# Side-chain swaps in a nanobody against an ABM domain-containing protein

The target is an ABM domain-containing protein from Bacillota.

Target sequence: MFVRVVTFKSKEGKEERVRKLGRETLVPINKEAGSVQVYFLEPHADNDSFGVVSVWKEHETLETMKNSERYRALIQGLAPLVGSLTDTVYVSE

Starting nanobody, numbered sequentially along the chain: QLQLVESGGGLVQAGGSMRLSCAASRNIFSYPVGWHRQAPGKQRELVAKIIFFNPTYADSVKGRFTISRDNTKNTVYLQMNSLKVEDTAVYYCAANDAEEDKYYWGQGTQVTVSS

Predicted complex (target, then binder):
């Protein structure tokens, strides 16, 4: 299993737009691309980051999603809302 | 306002390598950043773009050019390898503020590839 962990910090005043994008777009795009499980993570405290954790059976399926027109449009829309982002893939048994 | 300054251009032999730098006057991590080029008599064309850590390349440069960034220096790079005479152009850095529907452009840096 491949587990992708993405975290990102919302710009001040953009939190509600990030929440909406996460729930309405980030989760569905991963599920529709073939992710086994997707979690949209909302910060517990004001200084915490948002995140997306997604689980994939095959690395190729994840890479195909990342090269899709829909994904590229999504990250174009996310970019102005956040000040930082990390993106790491793990292997899990 | 955001200011972009390109550097690193010059004269290089075909088959050579060169790295361009685009220094920003403030943090541009949240902006899509692209390298464009314009040869004499041609339209300006997108060469490479980076959104966060996701690069996109024109077909003509795939496998030869690499776009990257150093967020601690507010700088975006274009590493150009296996250069061809056809790569001769003025190279421009651009940042897109999608919320304001505004592009910021640098002044350009000349790249000349000699045979």
């Amino acid at each position: 299993m491949f587990v992708r962990v993405v975290t990102f910090k919302s710009k001040e005043g953009k939190e509600e737009r990030v929440r909406k994008l996460g729930r309405e777009t980030l989760v569905p795009i991963n599920k529709e691309a073939g992710s086994v499980q997707v979690y949209f993570l909302e910060p517990h405290a004001d200084n915490d980051s948002f995140g997306v954790v997604s689980v994939w059976k095959e690395h190729e399926t994840l890479e195909t999603m990342k090269n899709s027109e829909r994904y590229r449009a999504l990250i174009q829309g996310l970019a102005p809302l956040v000040g930082s982002l990390t993106d790491t893939v793990y292997v899990s048994e | 306002q955001l200011q972009l300054v390109e550097s690193g251009g010059g004269l290089v032999q075909a088959g050579g390598s060169m790295r361009l730098s685009c220094a920003a006057s403030r943090n541009i991590f949240s902006y899509p950043v692209g390298w464009h080029r314009q040869a004499p008599g041609k339209q300006r064309e997108l060469v490479a773009k980076i959104i966060f850590f996701n690069p996109t390349y024109a077909d003509s440069v795939k496998g030869r050019f690499t776009i990257s960034r150093d967020n601690t220096k507010n700088t975006v790079y274009l590493q150009m390898n296996s250069l061809k005479v056809e790569d001769t152009a003025v190279y421009y850095c651009a940042a897109n503020d999608a919320e304001e529907d505004k592009y910021y452009w640098g002044q350009g840096t000349q790249v000349t590839v000699s045979s």

All structures and outcomes here are computed rather than measured, so experiments could show something different.

## F29D and F52Y

Q: The binder's Phe29, in CDR1, rests on target Ser84 and Leu85. Its Phe52, in CDR2, lies against target Ile75, Leu78, Ala79, Val82 and Leu85. After F29D and F52Y, how well does this nanobody bind?

A: Less well, by prediction, so the start remains the working design. No reliable pose emerges. Both swaps bring polar groups to a mostly nonpolar surface, but this design cannot separate their effects.

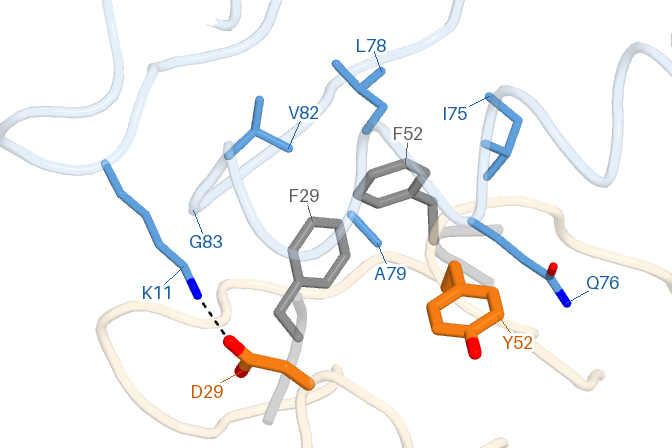
F29D and F52Y, with old side chains gray, new ones orange, and target residues including Ile75, Leu78, Ala79 and Val82 blue. Only one of the repeated predictions is pictured each time, with dashes for its possible hydrogen bonds; the text follows the consensus of the predictions, so the two can differ.

## E99I

Q: In the binder's CDR3, Glu99 forms salt bridges with target Lys14 and Arg17 and leans on Pro80. Should E99I be considered a downgrade?

A: Yes, a predicted downgrade, and it is dropped. Its placement is uncertain, but isoleucine has no charge to pair with those basic residues, which likely explains the loss.

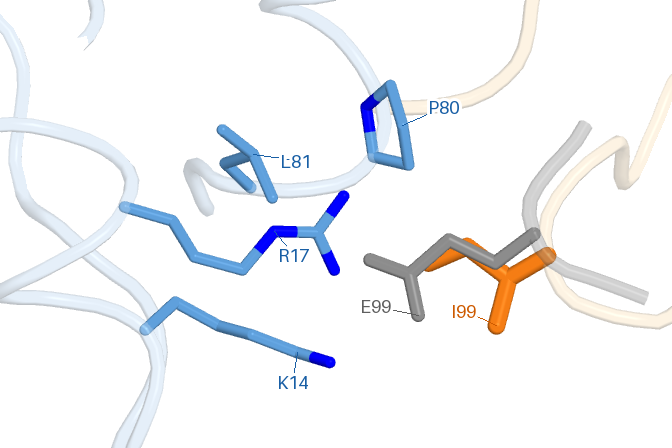
E99I laid onto the earlier design's pose, with target Lys14, Arg17 and Pro80.

## F52Y

Q: The binder's Phe52 occupies the hydrophobic patch around target Leu78, Val82 and Leu85. Is F52Y alone an improvement over the working design?

A: No, it is a computed step backward, and Phe52 stays. There is no dependable pose to inspect. Tyrosine adds only a hydroxyl, so the likely cost is burying a polar group among nonpolar side chains.

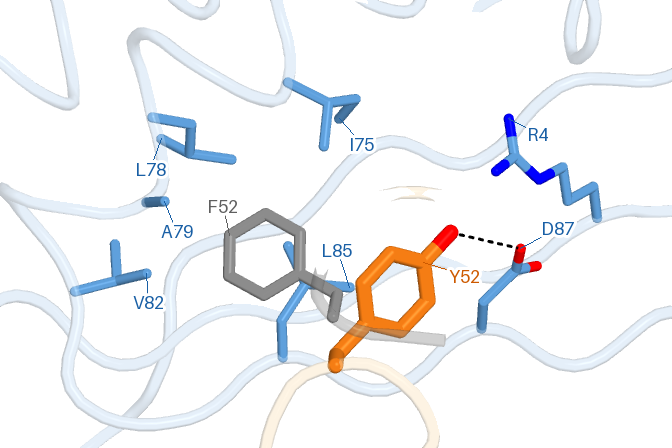
F52Y with target Ile75, Leu78, Ala79, Val82 and Leu85.

## N54F

Q: Asn54, in the binder's CDR2, sits against target Ile75. Would N54F be a step backward?

A: Yes, predicted binding worsens, so Asn54 is kept. The new contacts cannot be assigned with confidence. A hydrophobic neighbour does not guarantee room for a ring, and this site may suit a smaller, polar side chain.

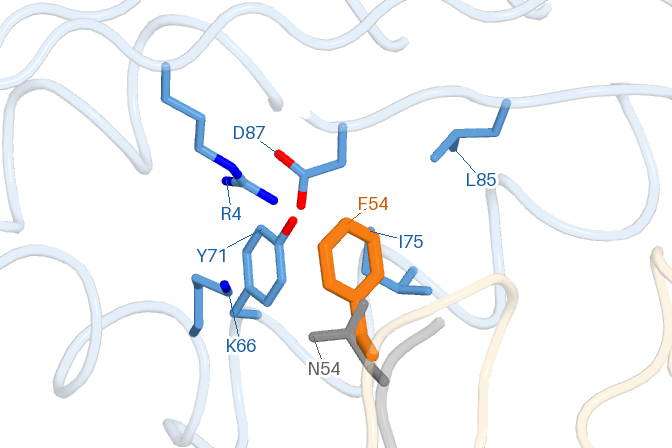
N54F with target Lys66, Tyr71, Ile75 and Leu85.

## I51S

Q: The binder's Ile51, also in CDR2, contacts Ile75 and Gln76 on a target helix. Is there any binding penalty from I51S?

A: Yes, a penalty is predicted, and the swap is left behind. The variant has no convincing pose. Serine is short and polar, so it probably gives up the nonpolar cover that isoleucine provides for the helix.

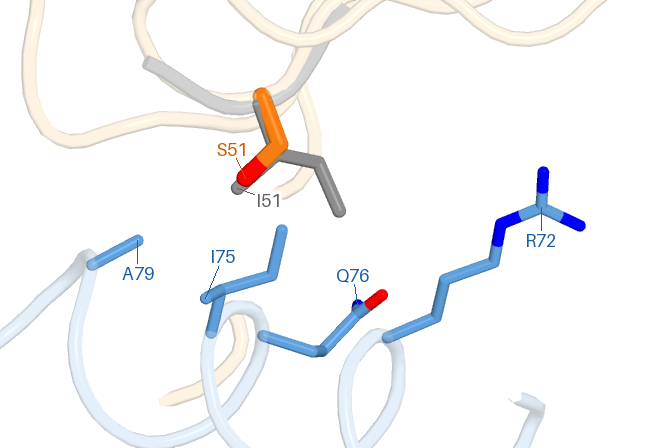
I51S laid onto the earlier design's pose, with target Arg72, Ile75, Gln76 and Ala79.

## P32T

Q: Pro32, in the binder's CDR1, rests on target Ala79. After P32T, how well does the nanobody bind?

A: Better than before, the prediction says, and P32T enters the working design. Thr32 only grazes target Gln76, while the binder's Phe29 gains contact with target Gly83. Removing proline's backbone restraint may let the loop settle more comfortably, with the benefit appearing a few residues away.

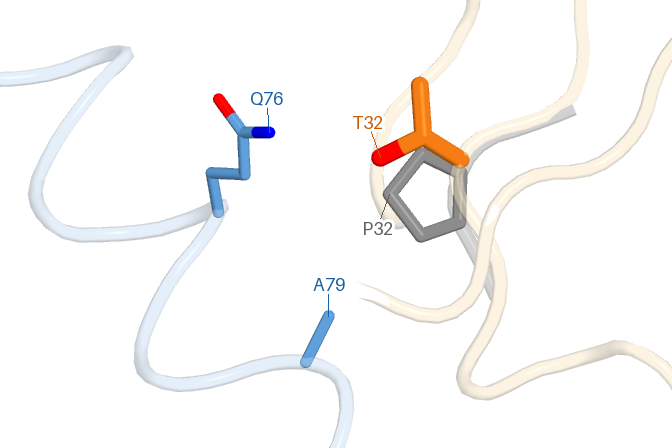
P32T with target Gln76 and Ala79.

## P55L

Q: The binder's Pro55, in CDR2, makes only glancing contact with target Arg72. Does P55L count as a downgrade from the working design?

A: Yes, a large computed downgrade, so Pro55 stays. No trustworthy pose results. Such a faint original contact cannot explain the loss; proline may instead help shape the loop that carries the binder's Phe52.

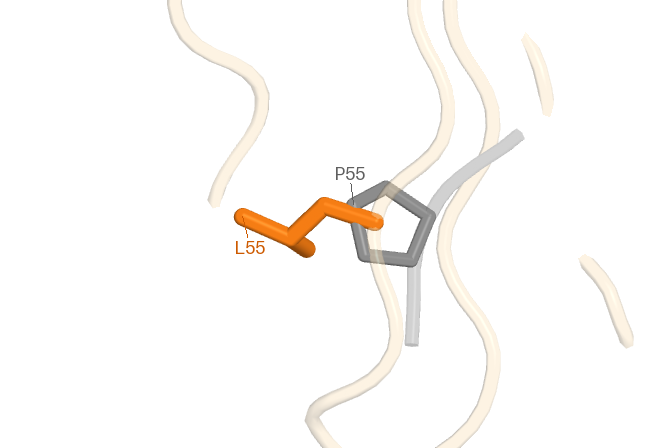
P55L, with no target residue near enough to be drawn.

## A98Y

Q: Ala98, in the binder's CDR3, just brushes target Gln76 and Pro80. Is A98Y an improvement?

A: No, predicted binding is on par, and the working design keeps alanine. Tyr98 lies against target Gln76 and hydrogen-bonds to it. The cost of taking those polar groups out of water may cancel what the new contact earns.

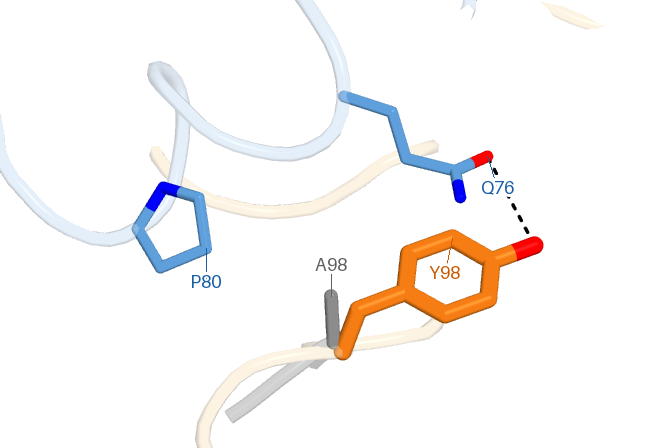
A98Y with target Gln76 and Pro80.

## E99Q

Q: In the working design, the binder's Glu99 forms a salt bridge with target Arg17 and touches Pro80. Would E99Q set the nanobody back?

A: Yes, modelled binding worsens sharply, and the swap is discarded. The pose is unresolved. Glutamine keeps nearly the shape of glutamate while losing its charge, which suggests that the charge is what matters here.

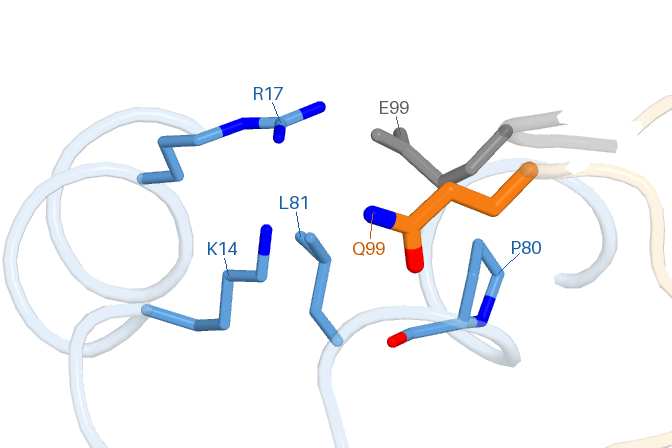
E99Q with target Lys14, Arg17, Pro80 and Leu81.

## E99T

Q: E99T puts a short, hydroxyl-bearing side chain where the binder's Glu99 meets target Arg17 and Pro80. Is there a binding penalty?

A: Yes, a computed penalty, so Glu99 remains. This design also lacks a reliable pose. Isoleucine, glutamine and threonine differ in shape and polarity but are all neutral, which again points to the missing charge.

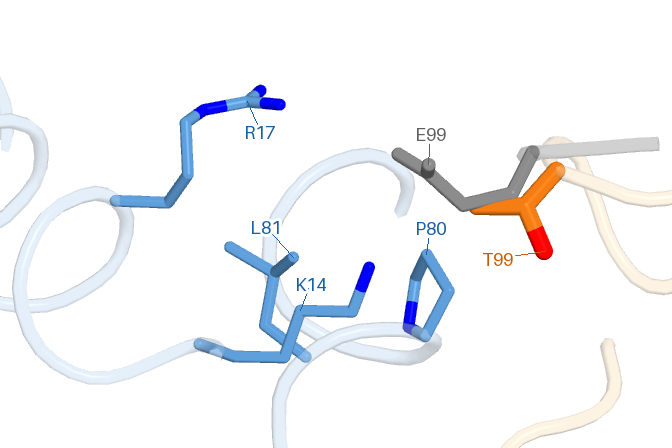
E99T with target Lys14, Arg17, Pro80 and Leu81.

## F52W

Q: The binder's Phe52 nestles among target Ile75, Leu78, Ala79, Val82 and Leu85. How well does the nanobody bind after F52W?

A: About as well as before, by prediction, and Phe52 is retained. Trp52 touches the same residues. The patch seems to accept a larger aromatic ring without rewarding it, so tyrosine's problem is more likely its hydroxyl than its bulk.

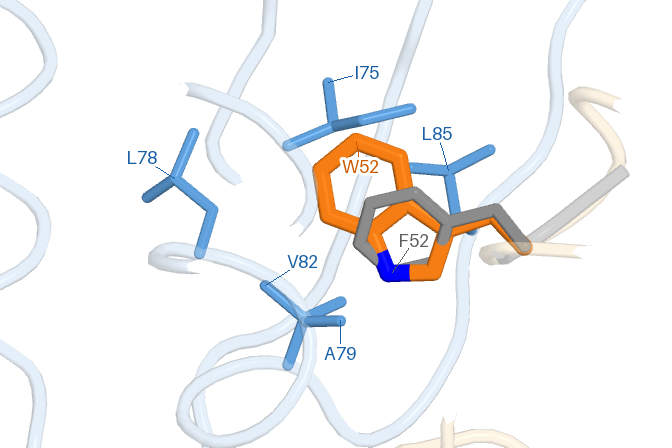
F52W with target Ile75, Leu78, Ala79, Val82 and Leu85.

## S30T

Q: Ser30, in the binder's CDR1, hydrogen-bonds to Lys11 in a target loop. Should S30T be considered a downgrade?

A: Yes, a steep predicted downgrade, and Ser30 stays. The variant cannot be placed with confidence. Threonine still has a hydroxyl, but its extra methyl may crowd the site or turn that hydroxyl away from its partner.

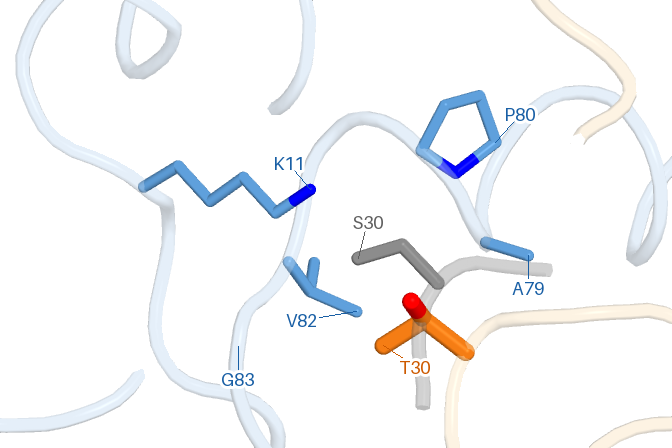
S30T with target Lys11, Pro80, Val82 and Gly83.

## P55D

Q: P55D introduces a negative charge where the binder's Pro55 skims target Arg72. Is it an improvement over the working design?

A: No, it is a long step backward in the prediction and is not kept. There is no dependable pose to support a salt bridge. Since both leucine and aspartate fare badly, the likely common cause is the loss of proline's hold on the backbone.

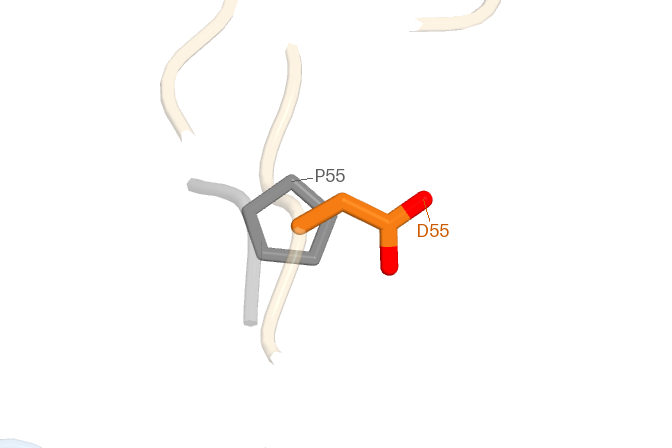
P55D, with no target residue within drawing range.

## F29W

Q: The binder's Phe29 lies along a target strand at Gly83, Ser84 and Leu85. Would F29W be a step backward?

A: Yes, computed binding worsens greatly, leaving the working design unchanged. No clear pose emerges. The larger indole may not fit so close to the strand, even though the same swap is tolerated at binder position 52.

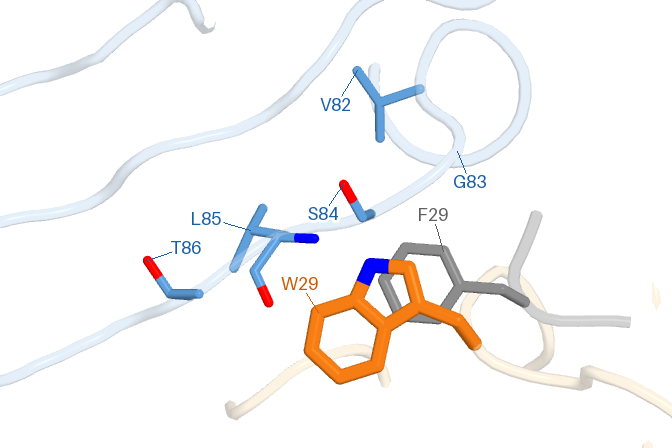
F29W with target Val82, Gly83, Ser84, Leu85 and Thr86.

## S30A

Q: S30A removes the hydroxyl from the binder's Ser30, the hydrogen-bond partner of target Lys11. Does it carry any binding penalty?

A: Yes, a heavy predicted penalty, so serine is kept. The new contacts are uncertain. Alanine is unlikely to crowd anything, so together with S30T this suggests a need for both a hydroxyl and a small, unbranched side chain.

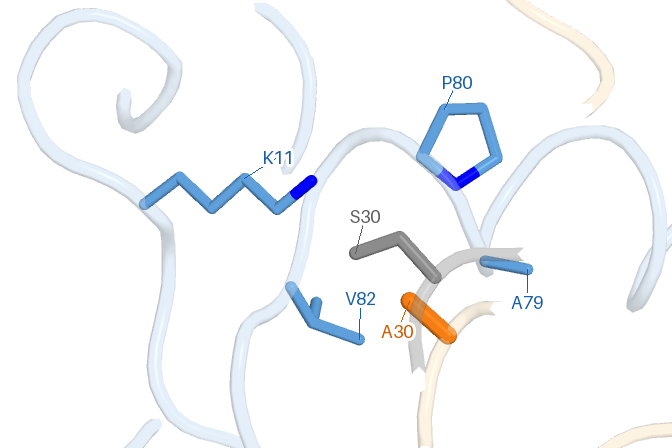
S30A with target Lys11, Ala79, Pro80 and Val82.

## I51W

Q: The binder's Ile51 presses against target Ile75 and Gln76. After I51W, how well does the nanobody bind?

A: Far less well, according to the prediction, and Ile51 stays. No credible pose is found. Tryptophan is probably too bulky against the helix, while serine offers too little, leaving a medium-sized hydrophobic residue as the apparent fit.

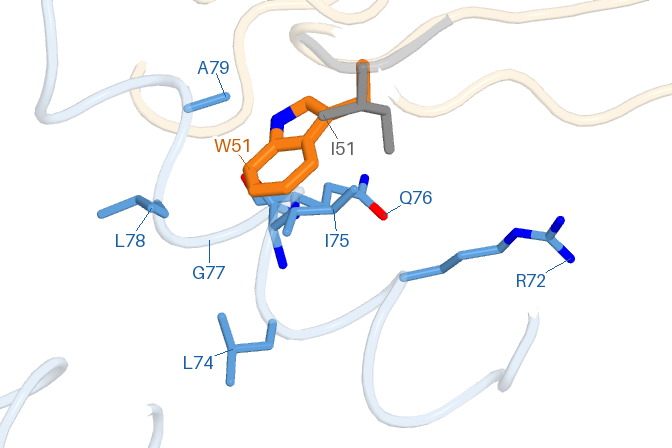
I51W laid onto the earlier design's pose, with target Arg72, Ile75, Gln76 and Ala79.

## T56S

Q: Thr56, in the binder's CDR2, rests against target Arg72 and hydrogen-bonds to it. Is T56S a downgrade from the working design?

A: No, it is a predicted upgrade, and T56S is carried forward with P32T. Ser56 still touches target Arg72 but loses the hydrogen bond, so the contacts do not explain the gain. Shedding a methyl may ease the fit of the surrounding loop.

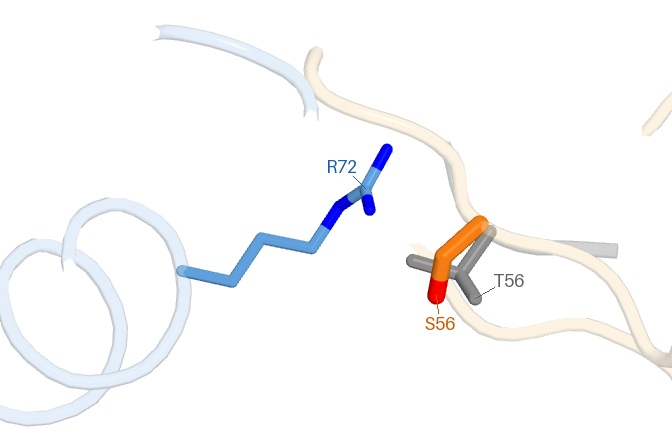
T56S with target Arg72.

## F29V and N96Y

Q: The binder's Phe29 covers target Gly83, Ser84 and Leu85, while its Asn96, in CDR3, scarcely reaches target Gln76. Is the design with F29V and N96Y an improvement?

A: Yes, a large computed improvement, and both swaps join the working design. Val29 keeps target Gly83 and Ser84 but leaves Leu85, and Tyr96 settles against target Gln76. The binder's Glu99 also regains its salt bridge with target Lys14. A smaller residue in one loop and a larger one in another may seat the nanobody better, but neither swap can be credited alone.

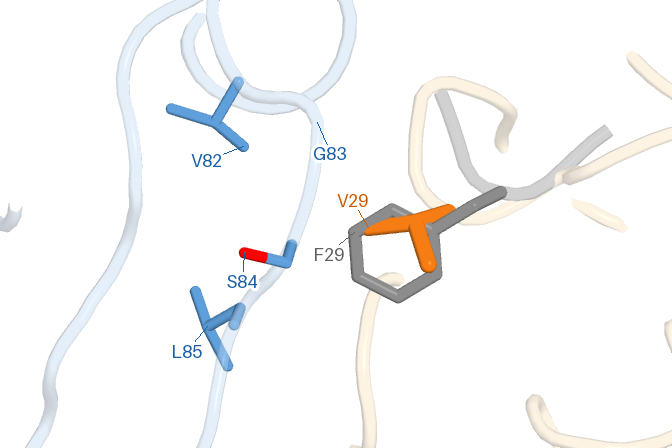
F29V with target Val82, Gly83, Ser84 and Leu85.

## F53Y

Q: Phe53, in the binder's CDR2, leans on target Leu85. Would F53Y be a step backward?

A: No, in predicted binding it is more like standing still, and Phe53 stays. Tyr53 keeps the contact with target Leu85. This position seems less enclosed than binder position 52, so the added hydroxyl may remain in water.

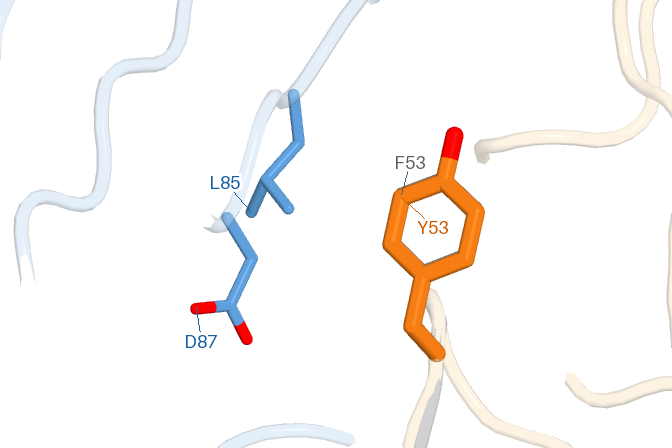
F53Y with target Leu85 and Asp87.

## The design with F29V, P32T, T56S and N96Y

The best design overall carries these four swaps. It is predicted to bind far better than the start, and its interface is modelled with confidence.

Final sequence: QLQLVESGGGLVQAGGSMRLSCAASRNIVSYTVGWHRQAPGKQRELVAKIIFFNPSYADSVKGRFTISRDNTKNTVYLQMNSLKVEDTAVYYCAAYDAEEDKYYWGQGTQVTVSS

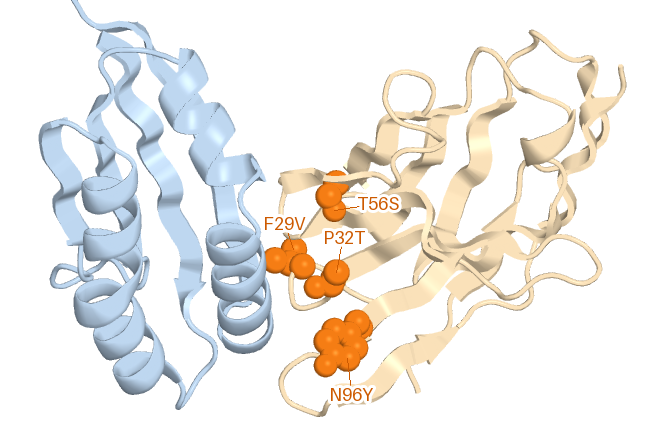
The whole final complex, with the target pale blue, the binder pale orange, and the side chains that differ from the start as orange spheres.

## What this target wants from a binder

The predictions favor a hydrophobic centre supplied by the binder's CDR2. Position 52 takes phenylalanine or tryptophan against target Ile75, Leu78, Ala79, Val82 and Leu85. Beside it, the binder's medium-sized Ile51 fits the helix, and either phenylalanine or tyrosine at 53 covers target Leu85.

Around that centre, they favor specific polar partners. The binder's Glu99 offers a negative charge to target Lys14 and Arg17, and its Ser30 hydrogen-bonds to target Lys11 and the Val82 backbone. In the final complex, binder Asn54 hydrogen-bonds to target Arg72 and the Lys66 backbone. That arginine also meets the binder's Ser56 and hydrogen-bonds to the backbone of binder Pro55.

Target Gln76 is surrounded by the binder's Ile51, Tyr96, Ala98 and Thr32, the last of which now hydrogen-bonds to it. Threonine is favored over proline at 32, while Tyr96 and the compact Val29 are supported only as a pair.

On the binder, the predictions argue against neutralizing Glu99, replacing Pro55, or changing Ser30 even conservatively. They also disfavor tryptophan at 29 or 51, serine at 51, tyrosine at 52 and phenylalanine at 54. Extra bulk or an extra hydrogen bond does not by itself improve predicted binding; each side chain has to suit the space and chemistry of its own site.